# Designing a nanobody against acyl carrier protein

Our target was an acyl carrier protein from Pseudomonadota, one of a family of small proteins that shuttle acyl chains between enzymes. The site was a mostly helical surface, with a hydrophobic middle and acidic residues around its edges.

The target sequence was: MSLTYENLRDFLVEELALDGEEITADTLLFSSGLVDSFALVTLMTYIENEGGVTIAPTDVKLENFDSISRILAYLESAA

The starting nanobody was: QVQLVESGGGMVQPGGSLRLSCAASGFTSRFYLMSWVRRAPGKGPEWVSTILWFVDFTSYAESVEGRFTISRDNAKNTLYLQMNSLKPEDTALYYCAKGEYHRGRLYFDYWGQGTQVTVSS

The two are predicted to dock like this:
Amino acid sequence: MSLTYENLRDFLVEELALDGEEITADTLLFSSGLVDSFALVTLMTYIENEGGVTIAPTDVKLENFDSISRILAYLESAA
Amino acid sequence: QVQLVESGGGMVQPGGSLRLSCAASGFTSRFYLMSWVRRAPGKGPEWVSTILWFVDFTSYAESVEGRFTISRDNAKNTLYLQMNSLKPEDTALYYCAKGEYHRGRLYFDYWGQGTQVTVSS
């Protein structure tokens, strides 16, 4: 099952208590302070489970995960 | 099966130092957090510190910040807590725990047996 913008947005709203109306694909999640950095654990687990991918630990960094657009680009390049 | 084994506890005088270790094995999760939680005599659990296992991100309770340092050795699957400037108030049974973070709260699935730290003159 492929992850989409909508899947990721819905996850952020549901699990991380974000306002779906305030999130765009380019909204910075962790560096902006919008999401607690501990939530990275939950996000990475969700992405692996729902995206059907294996994320290398060395890829867990802000350039790959600090927005929905970055997450989607990362998944496309890892496929 | 998941196992967490703490060690390094003991008796020290106020102002002393101890380093606790937590040997971890049997984990199948790829992304997790590890924490130290302590229980003083007659009290409930008090969170001490947390580290993310895949990045260098740490957080500390206000009561220990500046004195305690959490760290990990991924090659050895071992969590550490360096405790400096120890006070009698730090006397407790110290547990390492593996957990998850959900909606602003830490949830711990697995706990070790604890290692006793006693700070007294």

However plausible they look, the structures and binding effects here were all computed, never measured.

At the outset, the binder's Thr50, Leu52, Phe57, Ser59 and Tyr101 surrounded the target's Phe38. The binder's Phe31, Leu33 and Phe54 covered a neighboring patch that included the target's Leu40, Val41, Met44 and Val60. A script made each candidate by placing several replacements in the best binder so far, which we will call the parent.

1. Our calculations indicated that Arg30 to Asn, Leu52 to Asp and Tyr101 to His strongly disfavored complex formation. No reliable pose emerged, so we could only reason from the parent. There, Arg30 formed a salt bridge with the target's Glu48, while Leu52 and Tyr101 lay against the target's Phe38, probably a poor neighbor for a charged aspartate.

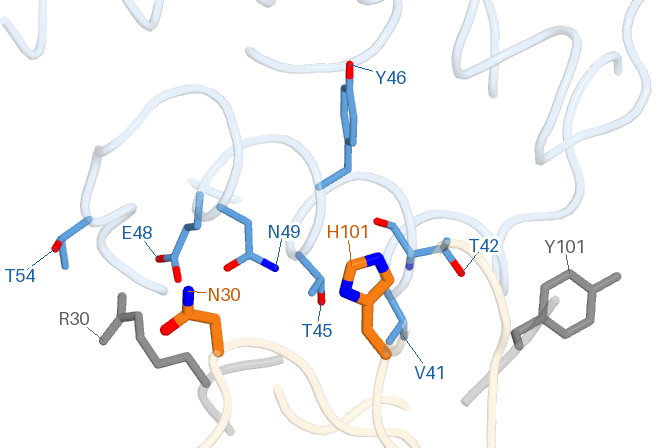
Tyr101 to His and Arg30 to Asn are overlaid on the parent's pose near target Thr42 and Glu48, with old side chains gray, new ones orange and target residues blue. Throughout, dashed lines are the polar contacts of just the one model drawn; some don't hold up in repeat predictions, and the text doesn't count them.

2. With Thr50 to Pro, Ser59 to Asp and Tyr101 to Phe swapped in, the nanobody ended up a much weaker predicted binder. It could not be placed with confidence. All three original residues had touched the target's Phe38. Proline may have distorted the backbone, and phenylalanine lacked the hydroxyl that presumably linked Tyr101 to the target's Asp36.

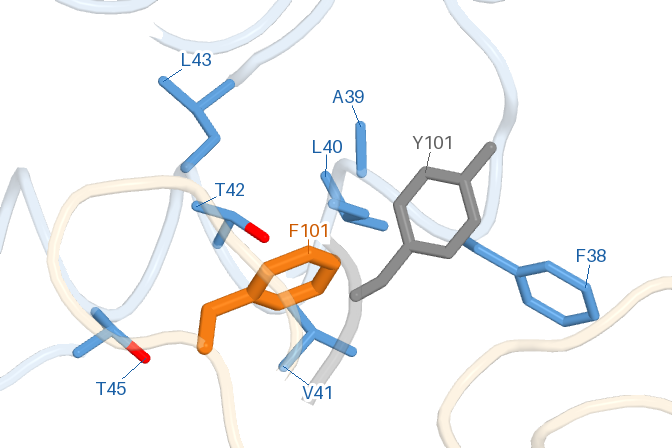
Tyr101 to Phe is overlaid on the parent's pose beside target Phe38, Ala39 and Thr42.

3. Given Arg30 to Gln and Phe57 to Thr, the candidate was expected to fall far short of the parent in binding. The replacements removed a charge facing the target's Glu48 and a ring resting on its Ser37 and Phe38. Without a dependable pose, we could not tell whether either loss was responsible.

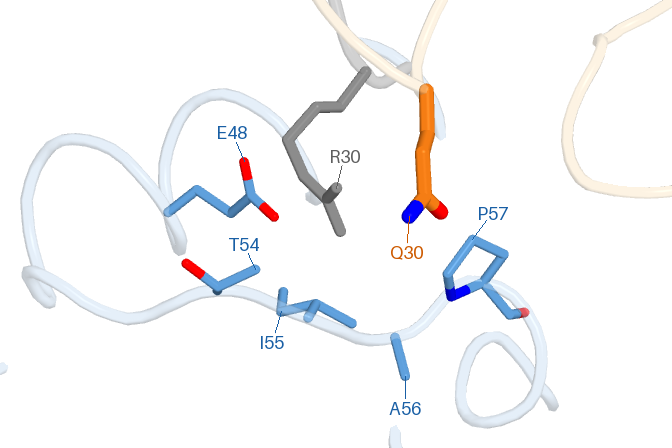
Arg30 to Gln is set on the parent's pose near target Glu48, Ile55 and Pro57.

4. For the candidate with Leu52 to Trp and Tyr101 to Lys, the computed strength of binding shrank sharply. Its placement was uncertain. Tryptophan may have been too bulky beside the target's Phe38, while lysine offered no flat ring to lay across the target's Asp36, Phe38 and Ala39 as tyrosine had.

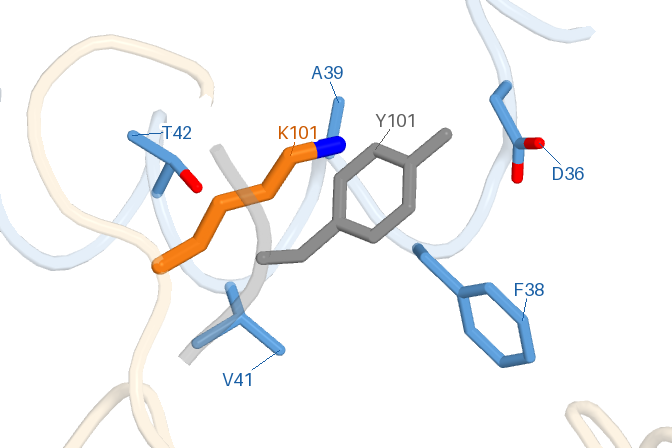
Tyr101 to Lys is set on the parent's pose by target Asp36, Phe38 and Ala39.

5. The calculations indicated that Arg30 to Glu with Leu52 to Val weighed heavily against complex formation. No convincing arrangement was found. Glutamate would have faced the target's Glu48 with a like charge, plausibly turning attraction into repulsion. The effect of the shorter valine beside the target's Phe38 could not be separated from that.

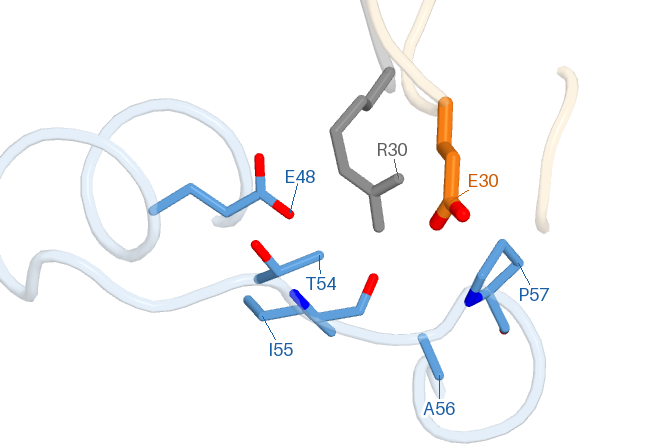
Arg30 to Glu is superimposed on the parent's pose near target Glu48 and Ile55.

6. Once Arg30 to Ile and Phe57 to Asp went in, we had a far weaker binder by prediction. The pose was again unresolved. Isoleucine's side chain could reproduce neither arginine's salt bridge to the target's Glu48 nor its hydrogen bond to the backbone of the target's Ile55. Aspartate, meanwhile, removed an aromatic neighbor of the target's Phe38.

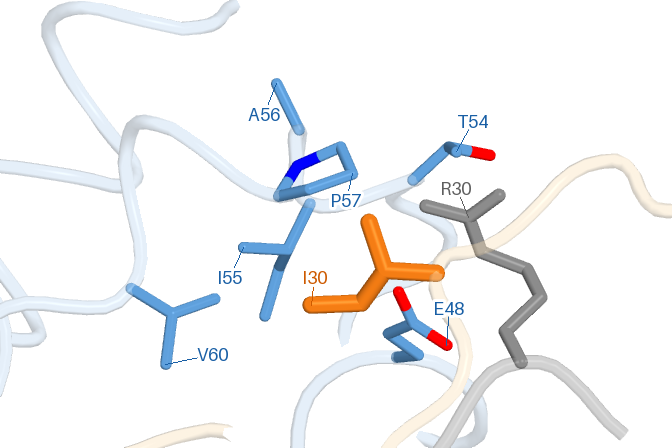
Arg30 to Ile appears with target Glu48, Ile55 and Pro57.

7. Given Phe57 to Asp and Gly104 to Arg, the candidate was expected to surpass the parent in binding, and it became the new parent. Asp57 traded ring packing for a hydrogen bond to the target's Ser37. Where glycine had made no lasting contact, Arg104 reached the target's Ala17 and hydrogen-bonded to the backbone of its Leu34. Asp57 was evidently acceptable here, which cast suspicion on isoleucine in the previous candidate, although Arg104 might have been compensating.

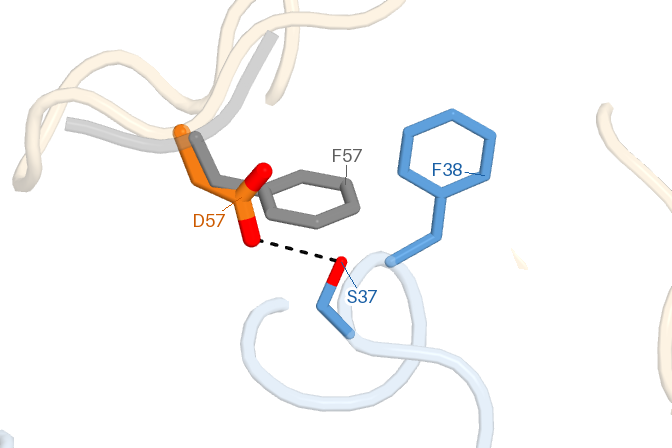
Phe57 to Asp appears beside target Ser37 and Phe38.

8. With Val55 to Ile, Glu100 to Thr and His102 to Arg, predicted binding grew stronger, and all three were carried forward. Ile55 still touched the target's Val60, and Thr100 now grazed its Val41 and Thr42. Arg102 lay against the target's Glu15 without histidine's hydrogen bond, and the binder's Arg104 also lost its bond. Removing an acid and adding a base may have suited this acidic target, as may new packing by the binder's Phe31 and Leu52.

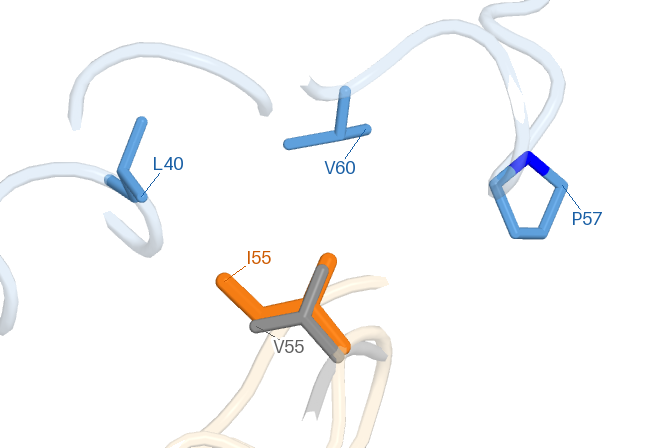
Val55 to Ile is shown with target Leu40, Pro57 and Val60.

9. Our calculations indicated that Arg30 to Asn, Ser59 to Ile and Arg104 to His greatly disfavored association. The old residues had met the target's Glu48, Phe38 and Ala17, respectively, but the new ones could not be located reliably. Giving up two positive charges against an acidic surface was one possible cost.

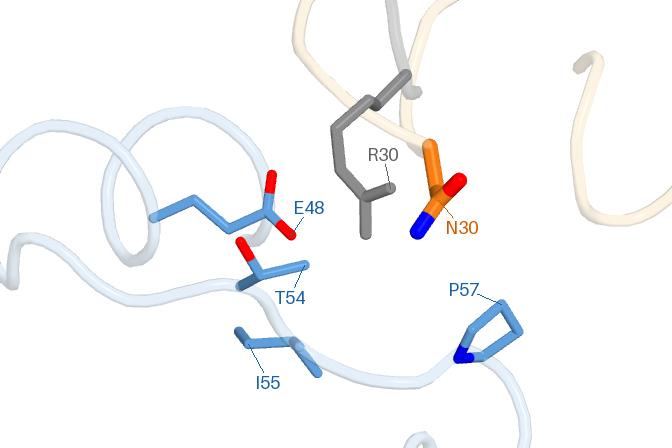
Arg30 to Asn is shown near target Glu48 and Ile55.

10. Swapping in Tyr32 to Ile, Arg102 to Asn and Arg104 to Leu left a much weaker binder in the model. Ile32, like tyrosine, only brushed the target's Val41. Asn102 nearly lost touch with the target's Glu15, while Leu104 stayed against its Ala17. These modest changes, with some shifted packing elsewhere, hardly explained so large a drop, so lost positive charge was again a suspect.

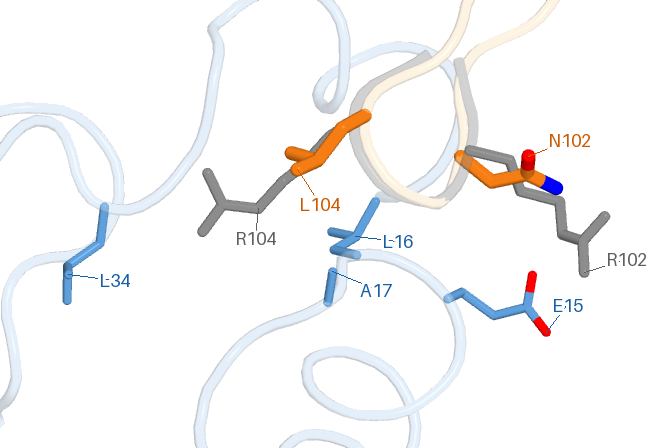
Arg104 to Leu and Arg102 to Asn are drawn with target Glu15, Ala17 and Leu34.

11. Given Phe54 to Asp and Asp57 to Arg, binding was expected to fall short of the parent's. Phe54 had covered the target's Leu40, Val41 and Val60, whereas Asp54 reached only its Pro57. Arg57 touched the target's Ser37 without hydrogen-bonding to it. Uncovering the hydrophobic patch and losing that bond may both have mattered.

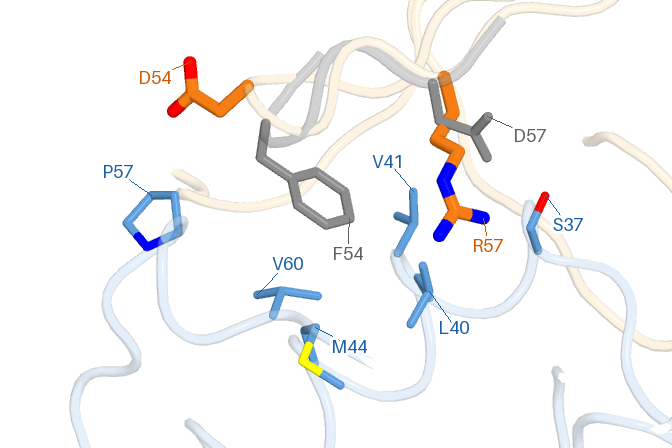
Phe54 to Asp and Asp57 to Arg are drawn with target Ser37, Leu40, Pro57 and Val60.

12. For Leu52 to Asp with Tyr101 to Lys, modelled binding strength fell steeply. No trustworthy pose remained. Leu52 had contacted the target's Ser37, Phe38 and Leu40, and Tyr101 its Leu16, Asp36, Phe38 and Ala39. Burying charges in such largely nonpolar surroundings would probably have stripped them of water with little in return.

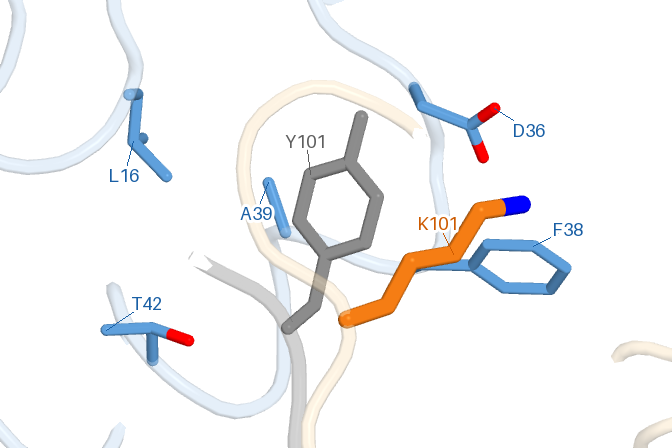
Tyr101 to Lys is overlaid on the parent's pose near target Leu16, Asp36 and Phe38.

13. Our calculations indicated that Arg30 to Gln, Met34 to Leu and Leu52 to Val favored complex formation, making this candidate the parent. Gln30 gave up arginine's polar contacts and settled against the target's Pro57, while the binder's Ser29 gained a hydrogen bond to the target's Glu48. The binder's Phe31 shifted from the target's Val41 toward its Ile55 and Pro57. Val52 kept the target's Ser37 and Phe38, and Leu34 made no persistent contact. Gln30 and Val52 had each appeared in much poorer candidates, so their effects seemed to depend on the residues accompanying them.

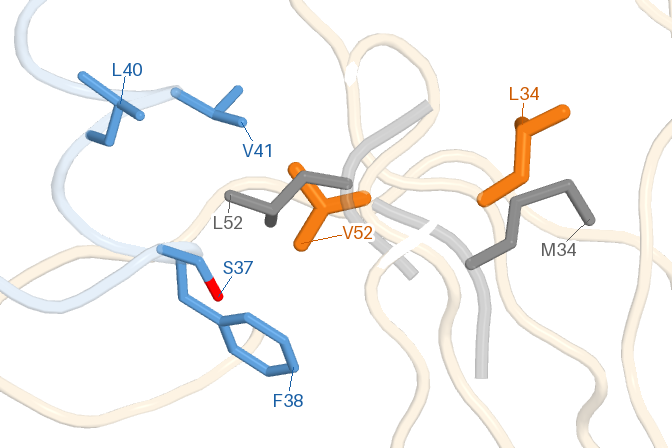
Leu52 to Val and Met34 to Leu appear with target Ser37, Phe38 and Leu40.

14. With Ser29 to Lys, Phe31 to Met and Asp57 to Gln swapped in, the predicted binder ended up far weaker. Its pose was undetermined. Ser29 and Asp57 had hydrogen-bonded to the target's Glu48 and Ser37, respectively. Phe31 had nestled among the target's Met44, Glu48, Ile55, Pro57 and Val60, a space that flexible methionine perhaps filled less well.

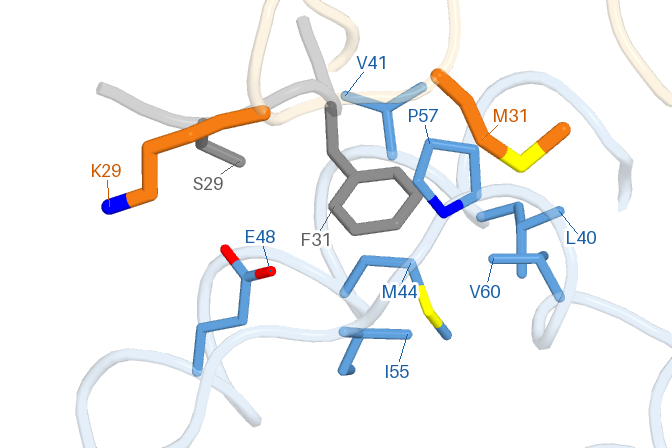
Phe31 to Met and Ser29 to Lys appear near target Met44, Glu48 and Val60.

15. Given Ser29 to Lys, Phe31 to Tyr and Ser59 to Met, the candidate was expected to bind less well than the parent. Lys29 lost serine's hydrogen bond and only skimmed the target's Glu48 and Asn49. Yet Tyr31 hydrogen-bonded to the backbone of the target's Ile55, and Met59 packed against its Phe38. Added contacts and positive charge were thus no guarantee, and the cause remained unclear.

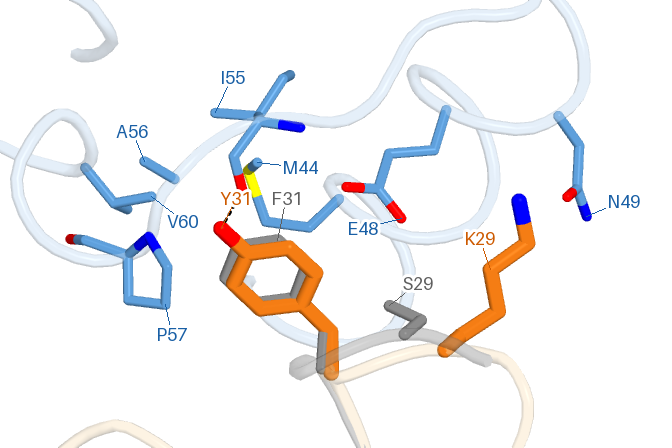
Phe31 to Tyr and Ser29 to Lys are shown with target Glu48, Asn49 and Ile55.

16. For Thr58 to Ala with Gly99 to Ala, the computed strength of binding grew, and both replacements were kept. Neither position held a steady target contact before or after, but the binder's Ser59 and Leu106 now rested against the target's Phe38. The benefit was presumably indirect, perhaps because alanine, less flexible than glycine, steadied the base of the third binding loop.

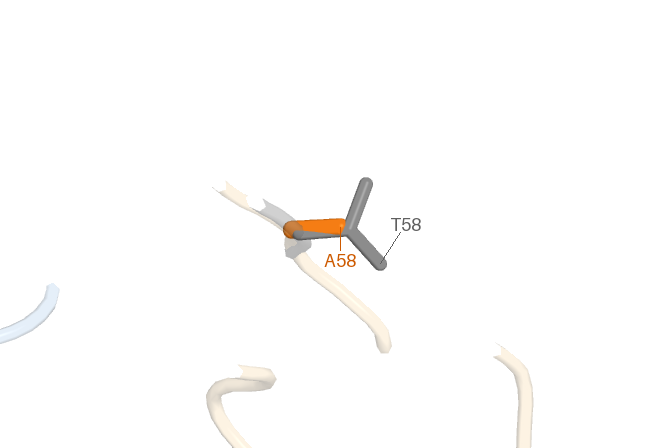
Thr58 to Ala is shown with no target residue near enough to draw.

17. The calculations indicated that Leu33 to Ile and Val52 to Ile disfavored complex formation. Ile33 retained the target's Phe38 and Val41, and Ile52 its Ser37 and Phe38. However, the binder's Asp57 lost its hydrogen bond and its Ser59 lost its packing, suggesting that small changes of shape could unsettle neighbors.

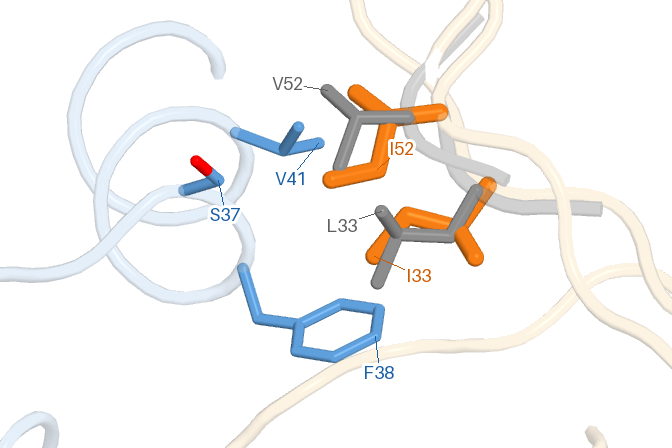
Val52 to Ile and Leu33 to Ile are drawn with target Ser37, Phe38 and Val41.

18. After Gln30 to Leu, Leu33 to Ile and Asp57 to Leu went in, the nanobody ended up a weaker predicted binder. Leu30 stayed on the target's Pro57, and Ile33 on its Phe38 and Val41, but Leu57 could not hydrogen-bond to its Ser37. The binder's Ser59 again lost its packing. Ile33 was common to this candidate and the previous one, but was never tested alone.

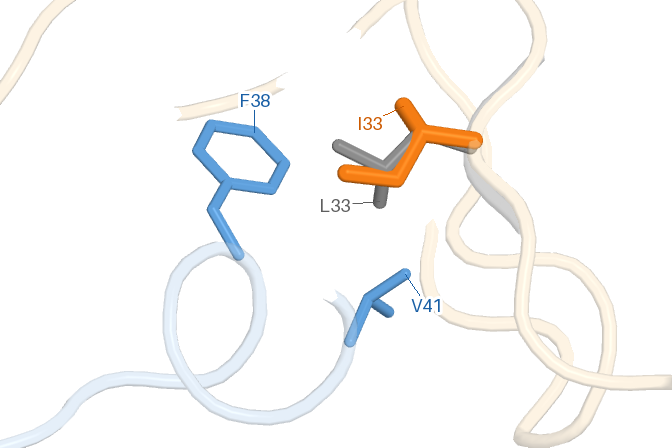
Leu33 to Ile is drawn beside target Phe38 and Val41.

The best design overall was candidate 16, predicted to bind far better than the starting nanobody. It combined the replacements from candidates 7, 8, 13 and 16.

Its sequence was: QVQLVESGGGMVQPGGSLRLSCAASGFTSQFYLLSWVRRAPGKGPEWVSTIVWFIDDASYAESVEGRFTISRDNAKNTLYLQMNSLKPEDTALYYCAKATYRRRRLYFDYWGQGTQVTVSS

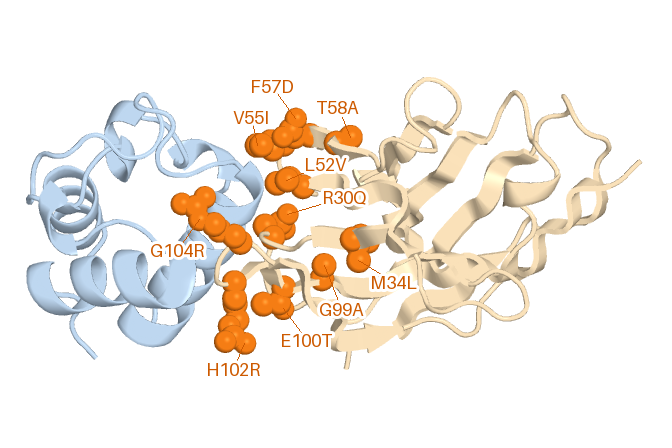
The whole final complex is shown with the target pale blue, the binder pale orange and side chains that differ from the start as orange spheres.

So what did this target want? Replacements always came in groups, so these lessons are inferences. The predictions favored enclosing the target's Phe38 with uncharged binder side chains: aliphatic Leu33, Val52 and Leu106, small Thr50 and Ser59, and aromatic Tyr101, whose backbone also hydrogen-bonded to the target's Thr42. They favored phenylalanines at binder positions 31 and 54 over the adjoining hydrophobic patch.

At the rim, they favored short hydrogen-bonding partners, with the binder's Ser29 meeting the target's Glu48 and the binder's Asp57 meeting the target's Ser37. They also favored arginines at binder positions 102 to 104, near the target's Glu14, Glu15 and Ala17, and alanines behind the interface at binder positions 58 and 99.

The predictions argued against charges at binder positions 52, 54 and 101, against isoleucine at 33, and against removing the third loop's arginines. The binder's Arg30 salt bridge could be given up, but the only favored candidate to do so kept another hydrogen-bonding partner for the target's Glu48.